# Antibody variants against a bacterial WXG100 family type VII secretion target

The target was a bacterial WXG100 family type VII secretion target: MAKAIMDPEDVRNFANELGRIHDELQQNLTNLQAKFSALGETWEDQEHEKFAEEFRAGVKGLKRFLEFAGKQVPFLLRKAQRIEDYLKQR

The starting antibody Fv: VH: EVQLLESGGGLVQPGGSLRLSCAASGFIVFLVAMSWVRQAPGKGLEWVSSIGGFGISTFYADSVKGRFTISRDNSKNTLYLQMNSLRAEDTAVYYCARISLLLTGDPDGEDVWGQGTTVTVSS VL: QAVLTQPASLSASPGASASLTCTLRSGSGAVIIIVYWYQQKPGSPPQYLLRYALKDFSQQGSGVPSRFSGSKDASANAGILLISGLQSEDEADYYCMILHNDSLVFGGGTKLTVL

The structures and binding effects described here are all model predictions, and experiments might show otherwise.

## 1. H:p.Asp108Ile

The CDR-H3 mutation H:p.Asp108Ile ranked lower than the starting design, which remained the running best. (H: and L: mark the antibody's heavy and light chains, each numbered sequentially; unprefixed residues are the target's.) H:Asp108 had formed a backbone hydrogen bond with Lys63, whereas the variant could not be placed reliably on the target. An acidic residue may suit the neighbourhood of that lysine better than a branched hydrocarbon.

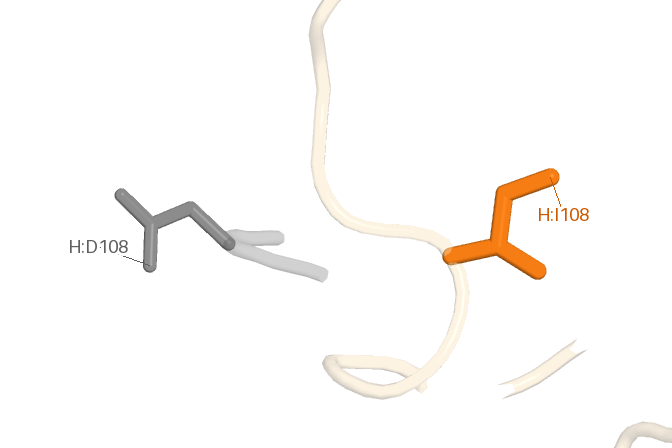
H:p.Asp108Ile overlaid on the earlier pose, with the old side chain gray and the new one orange; target residues, blue in the close-ups, are too distant to appear here. Dashes in these pictures mark polar contacts in a single prediction; a bond that most other predictions lack is treated as absent in the text.

## 2. H:p.Leu101Arg

Also in CDR-H3, H:p.Leu101Arg gave a poorer predicted binder and was dropped. The leucine had rested against Thr30 and made a backbone hydrogen bond with Gln33. No dependable binding mode emerged with arginine, perhaps because a long, charged side chain fits badly so close to the helix.

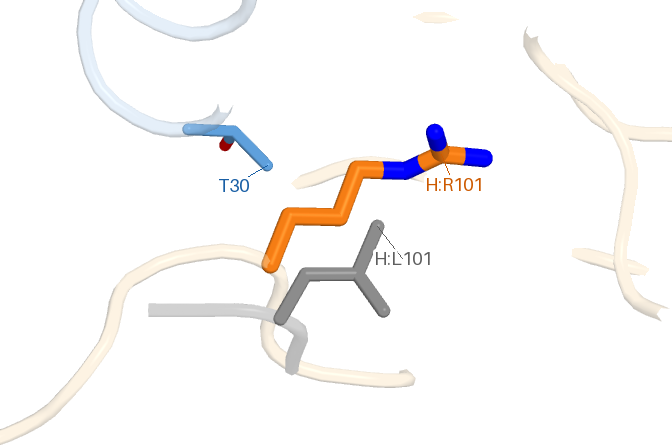
H:p.Leu101Arg superimposed on the earlier pose, beside Thr30.

## 3. H:p.Phe54Asn

With H:p.Phe54Asn in CDR-H2, the antibody was less likely to bind, by the model. The ring had lain across Gly19, His22, Asp23 and Gly70, alongside a backbone hydrogen bond to Asp23. Glycines leave shallow hollows on a helix that a ring can cover and a small amide probably cannot. The variant's placement was uncertain, and phenylalanine stayed.

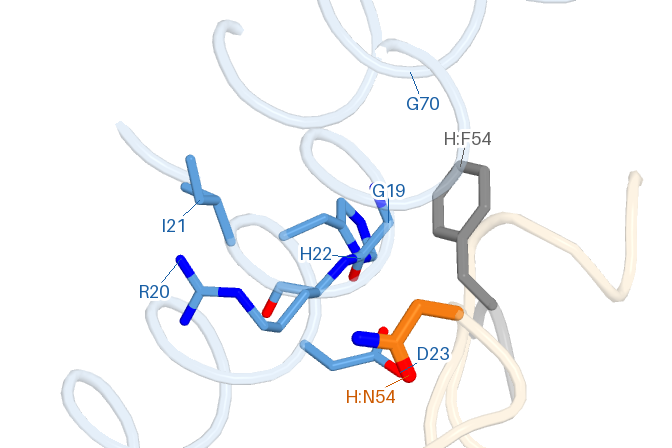
H:p.Phe54Asn laid onto the earlier pose, near Gly19, His22, Asp23 and Gly70.

## 4. L:p.Phe57Asn + L:p.Asp102Gln

Combining L:p.Phe57Asn + L:p.Asp102Gln lowered the ranking, and neither was kept. In CDR-L2, L:Phe57 had nestled among Gln33, Phe36, Ser37, Phe55 and Arg56, while L:Asp102 in CDR-L3 had hydrogen-bonded to Gln27. Lost aromatic packing is a plausible cause, but the variant had no trustworthy pose and did not separate the two mutations.

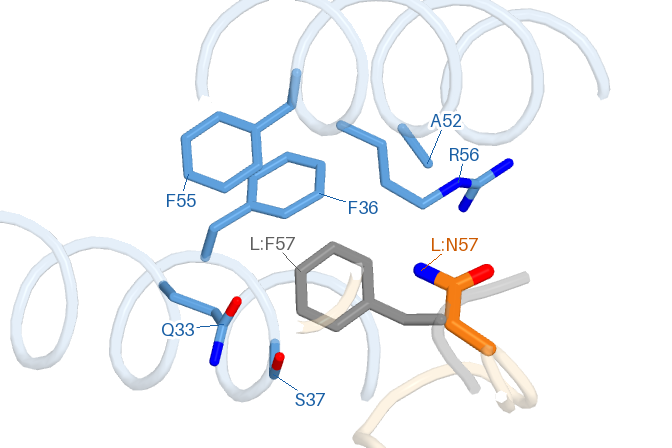
L:p.Phe57Asn overlaid on the earlier pose, among Gln33, Phe36, Ser37, Phe55 and Arg56.

## 5. H:p.Leu103Glu

H:p.Leu103Glu in CDR-H3 ranked about level with the running best and was not adopted. Glutamate kept the backbone hydrogen bond with Gln33 but gave up leucine's packing against Arg56, without forming a salt bridge in return. Other contacts shifted in both directions. The backbone seems to matter more here than the side chain.

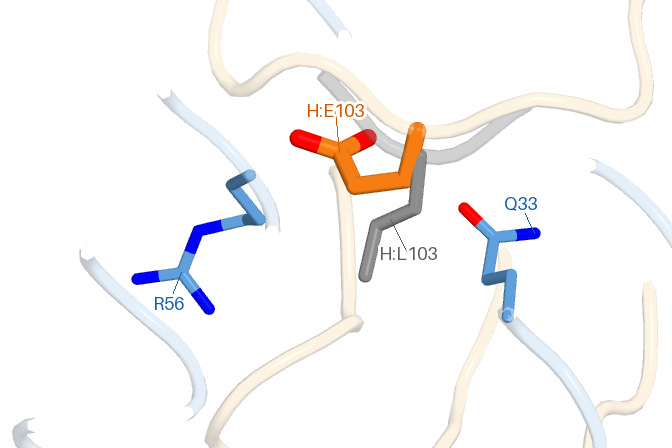
H:p.Leu103Glu with Gln33 and Arg56.

## 6. H:p.Gly55Asn

The modelled interface deteriorated with H:p.Gly55Asn in CDR-H2, so glycine was retained. It had only grazed Asp23, and the variant could not be positioned with confidence, leaving the contacts little to explain. The loop may depend on backbone angles that glycine adopts more easily than other residues.

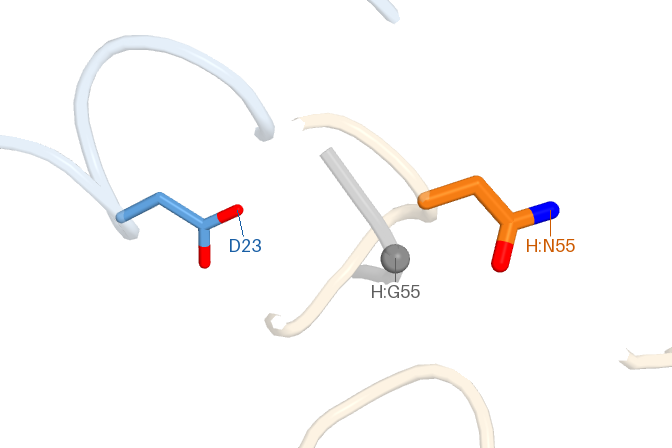
H:p.Gly55Asn next to Asp23.

## 7. H:p.Gly52Tyr

In the same loop, H:p.Gly52Tyr ranked below the running best and was discarded. H:Gly52 had been in marginal contact with Asp23, and tyrosine yielded no convincing complex. A bulky phenol ring may simply exceed the room available between the loop and the helix.

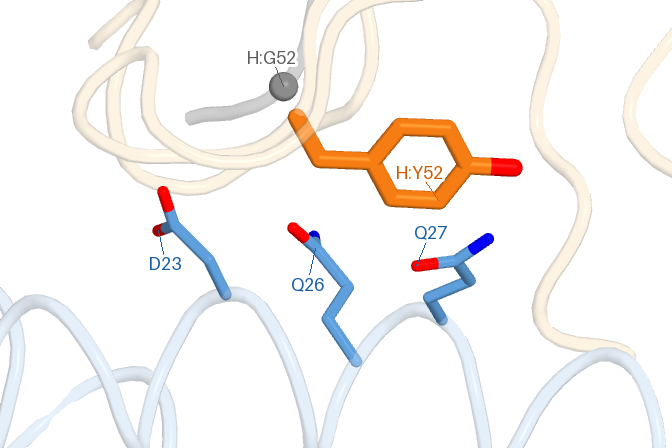
H:p.Gly52Tyr with Asp23, Gln26 and Gln27.

## 8. L:p.Phe57Glu

L:p.Phe57Glu made a poorer predicted binder, leaving the running best unchanged. The CDR-L2 ring had touched Phe36 and Phe55 as well as Gln33, Ser37 and Arg56; the glutamate variant had no reliable placement. Although a carboxylate could in principle pair with Arg56, this partly aromatic patch appears to prefer a large nonpolar partner.

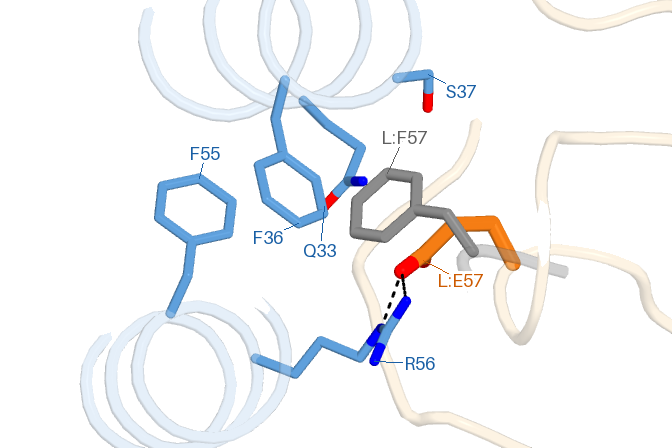
L:p.Phe57Glu among Gln33, Phe36, Ser37, Phe55 and Arg56.

## 9. L:p.Ile33Ser

The CDR-L1 mutation L:p.Ile33Ser ranked far higher and became the running best. Isoleucine had pressed against Ala34, Ser37 and Ala38, while serine touched only Ala34. New packing appeared between L:Val31 and Ala38, H:Phe59 and Gln27, and H:Thr104 and Lys63. Meanwhile, H:Leu31 left Glu67, L:Leu54 left Glu41, and L:Asp56 lost its hydrogen bond to His48.

Changes spread over both chains suggest that the smaller residue let the whole Fv settle differently against the helices. A side chain can touch more of the target and still be in the way.

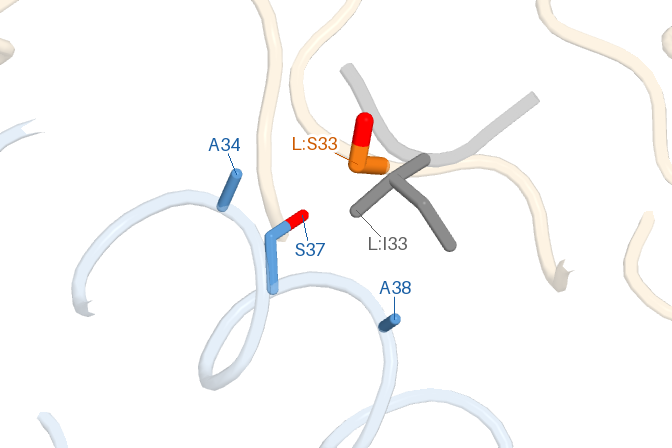
L:p.Ile33Ser facing Ala34, Ser37 and Ala38.

## 10. H:p.Gly109Asp

The modelled interface improved with H:p.Gly109Asp in CDR-H3, and the mutation was carried forward. Glycine had made no consistent contact; aspartate formed a salt bridge with Lys63, though it also lay near the negative Glu67.

In CDR-H1, H:Phe30 gained packing on Lys71, and H:Leu31 gained contact with Glu67 and a backbone hydrogen bond with Gln26. These gains apparently outweighed any repulsion, along with the loss of H:Leu102 packing on Lys63 and of the salt bridge from H:Asp106 to Lys60.

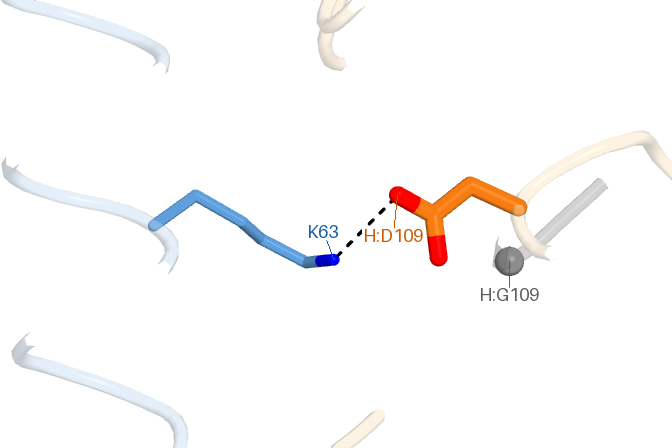
H:p.Gly109Asp beside Lys63.

## 11. H:p.Gly52Ser + H:p.Ile56Phe

The CDR-H2 pair H:p.Gly52Ser + H:p.Ile56Phe produced a better predicted binder, which took over as the running best. Where glycine had merely brushed Asp23, serine packed against it and formed a hydrogen bond. H:Phe56 preserved isoleucine's contacts with Arg20 and Asp23, including the backbone hydrogen bond, and also reached Gly19. Elsewhere, H:Leu102 regained Lys63 and L:Leu99 lost Thr30.

A small hydroxyl suits a carboxylate and may fit where tyrosine did not, while a ring offers a broader packing face. Neither mutation was tested alone, so the credit belongs to the pair.

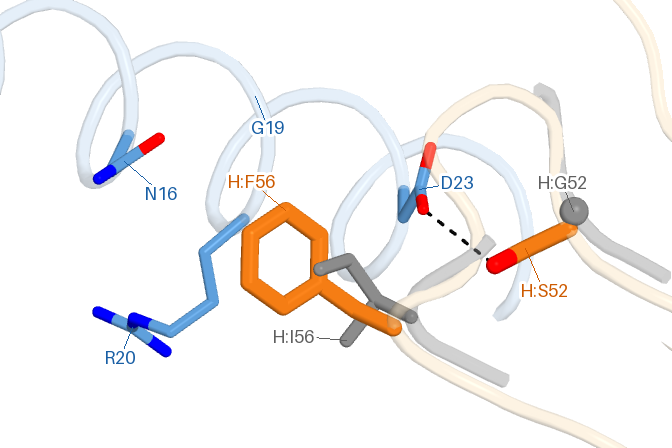
H:p.Gly52Ser + H:p.Ile56Phe with Asn16, Gly19, Arg20 and Asp23.

## 12. L:p.Asp102Asn

By the model, L:p.Asp102Asn in CDR-L3 left the antibody about as likely to bind, and aspartate stayed. It had hydrogen-bonded to Gln27 and Asn31, whereas asparagine held only Asn31. These partners are neutral amides, which may explain why the negative charge was dispensable.

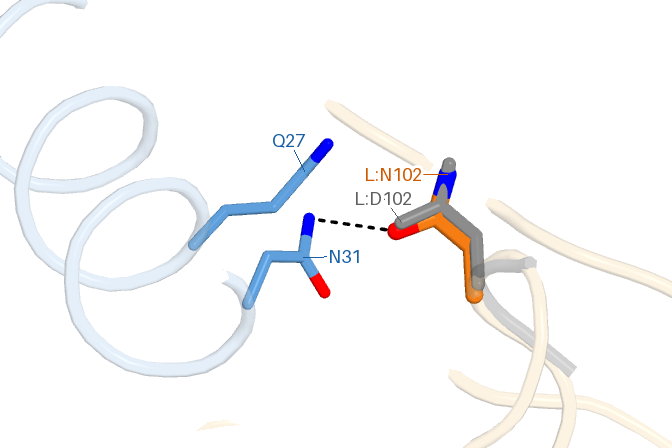
L:p.Asp102Asn near Gln27 and Asn31.

## 13. H:p.Phe54Leu

H:p.Phe54Leu ranked far lower and was rejected. Leucine still touched Gly19, His22 and Val73 and kept the backbone hydrogen bond with Asp23, but lacked the ring's packing on Asp23 and Gly70. The links from H:Leu31 to Gln26, H:Leu102 to Lys63 and L:Asp102 to Asn31 also disappeared. Together with the asparagine result, this suggests that the CDR-H2 position needs a broad, flat ring, with hydrophobicity alone being insufficient.

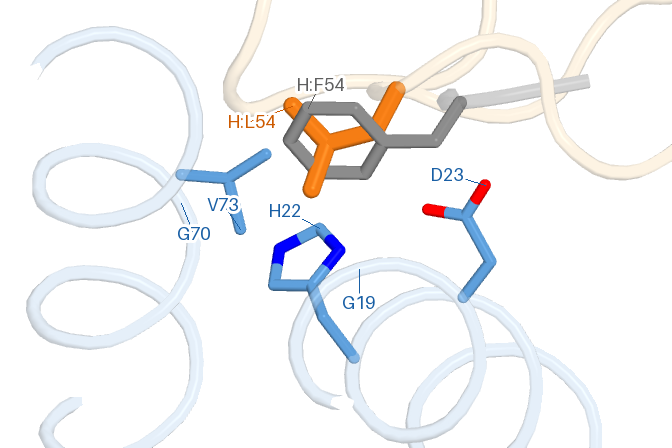
H:p.Phe54Leu among Gly19, His22, Asp23, Gly70 and Val73.

## 14. H:p.Gly53Lys

One residue earlier, H:p.Gly53Lys made the modelled interface deteriorate sharply, and it was not kept. Glycine had scarcely reached Asp23. Lysine packed against His22 and H:Phe56 picked up Asn16, but H:Phe30 and H:Leu31 both lost Lys71, and H:Leu31 also lost Glu67. The long side chain may have pushed the neighbouring CDR-H1 away from its helix.

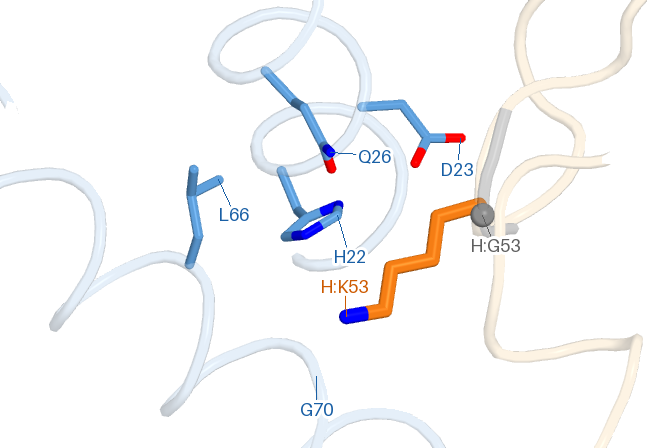
H:p.Gly53Lys with His22, Asp23, Gln26, Leu66 and Gly70.

## 15. L:p.Ile34His + L:p.Ala53Tyr

The ranking hardly moved with L:p.Ile34His + L:p.Ala53Tyr, so neither was carried forward. In CDR-L1, histidine retained isoleucine's packing on Ala34 and Ser37 but not Gln33. In CDR-L2, tyrosine added packing on Gln33, Phe36 and Ser37, while L:Phe57 lost Gln33. Both mutated positions kept their backbone hydrogen bonds with Ser37. The pair seems to have redistributed contact over the same patch, although opposing effects could have cancelled.

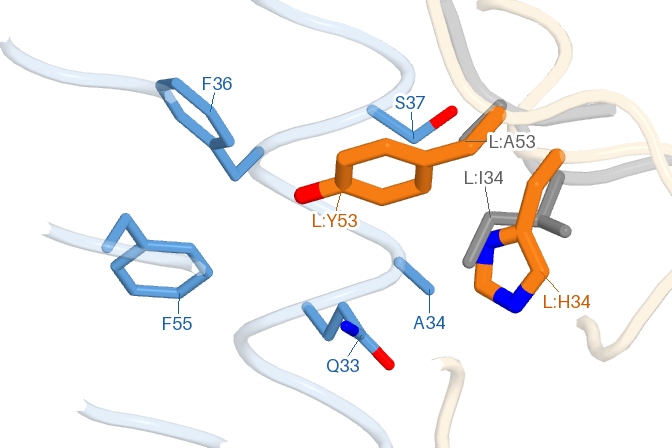
L:p.Ile34His + L:p.Ala53Tyr beside Gln33, Ala34, Phe36, Ser37 and Phe55.

## 16. L:p.Val31Met

L:p.Val31Met in CDR-L1 gave a comparable predicted binder, and the running best stood. Valine had touched Ala38 and Glu41, while methionine touched only Ala38. The longer side chain found no new partner, and this packing on Glu41 appeared to matter little.

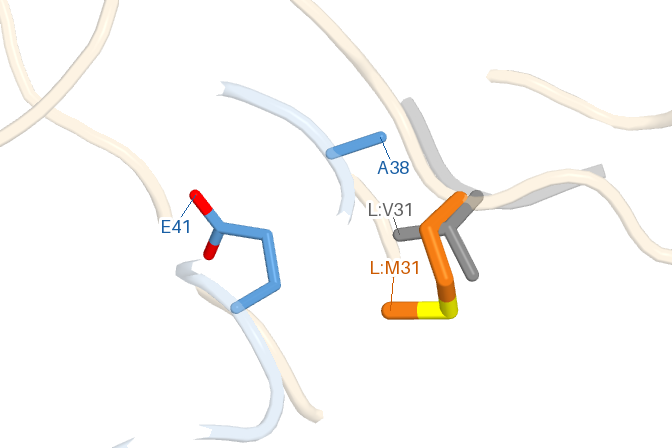
L:p.Val31Met with Ala38 and Glu41.

## 17. H:p.Gly55Phe

The model rated H:p.Gly55Phe less likely to bind, so this CDR-H2 glycine remained. Phenylalanine kept the backbone hydrogen bond that glycine by then made with Asp23 and added packing on Asn16, Gly19 and Arg20. CDR-H3 gained contacts too, but H:Phe30 lost Lys71 and H:Leu31 lost Gln26 and Glu67. As with asparagine, adding a side chain may have altered the loop's shape, here at the expense of CDR-H1.

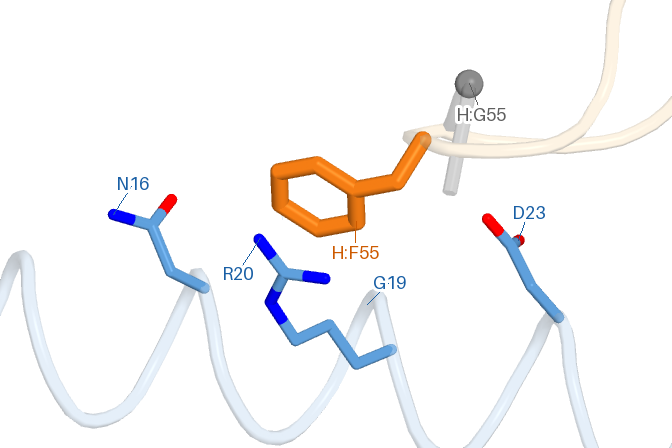
H:p.Gly55Phe alongside Asn16, Gly19, Arg20 and Asp23.

## 18. H:p.Phe59Gln

H:p.Phe59Gln in CDR-H2 ranked about the same as the running best and was not adopted. The ring had leaned on Gln27, which glutamine only skimmed. That packing therefore seems to have contributed little, in contrast to the packing of H:Phe54.

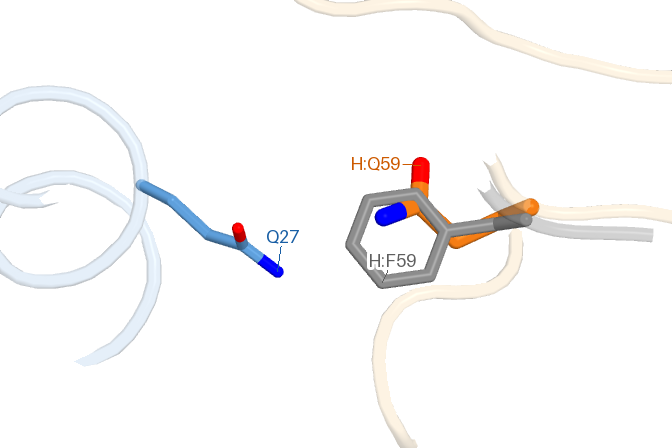
H:p.Phe59Gln next to Gln27.

## The overall best and what the predictions favor

Variant 11 was the best overall, carrying H:p.Gly52Ser + H:p.Ile56Phe + H:p.Gly109Asp + L:p.Ile33Ser. It ranked far higher than the start, and its interface was predicted with confidence.

Its sequences: VH: EVQLLESGGGLVQPGGSLRLSCAASGFIVFLVAMSWVRQAPGKGLEWVSSISGFGFSTFYADSVKGRFTISRDNSKNTLYLQMNSLRAEDTAVYYCARISLLLTGDPDDEDVWGQGTTVTVSS VL: QAVLTQPASLSASPGASASLTCTLRSGSGAVISIVYWYQQKPGSPPQYLLRYALKDFSQQGSGVPSRFSGSKDASANAGILLISGLQSEDEADYYCMILHNDSLVFGGGTKLTVL

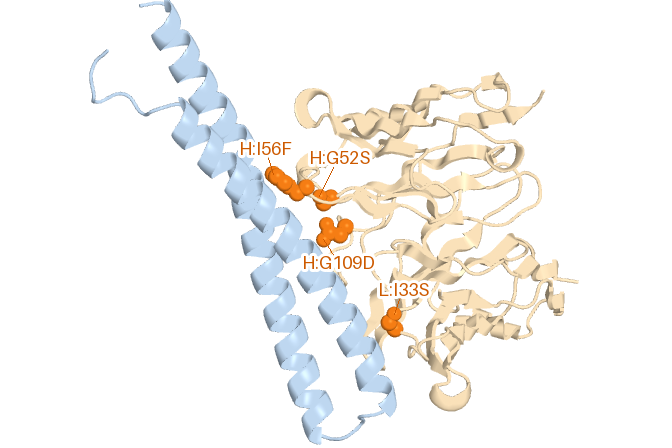
The final complex, with the target pale blue, the antibody pale orange and the side chains that differ from the start as orange spheres.

The predictions favor phenylalanine at two sites: H:Phe54 over Gly19, His22, Asp23, Gly70 and Val73, and L:Phe57 against Gln33, Phe36 and Arg56. Around Asp23, they favor the small hydrogen-bonding H:Ser52 together with the aromatic H:Phe56, with H:Gly53 and H:Gly55 left free of side chains.

In CDR-H3, they favor the nonpolar H:Leu101 on Thr30 and acidic residues near Lys63, with H:Asp109 forming a salt bridge and H:Asp108 retained. Opposite Ala34, the small L:Ser33 is strongly preferred to isoleucine. H:Phe30 and H:Leu31 were never mutated, but their packing along the helix from Glu67 to Pro74 looks worth preserving, since some poorer variants lost part of it. H:Phe59, H:Leu103, L:Val31 and L:Asp102 each tolerated the single mutation tried there.

The predictions argue against swapping either key ring for a polar residue, or H:Phe54 even for leucine. They also disfavor arginine in place of H:Leu101 and bulky side chains in place of the small CDR-H2 residues, even where the extra bulk makes contacts of its own.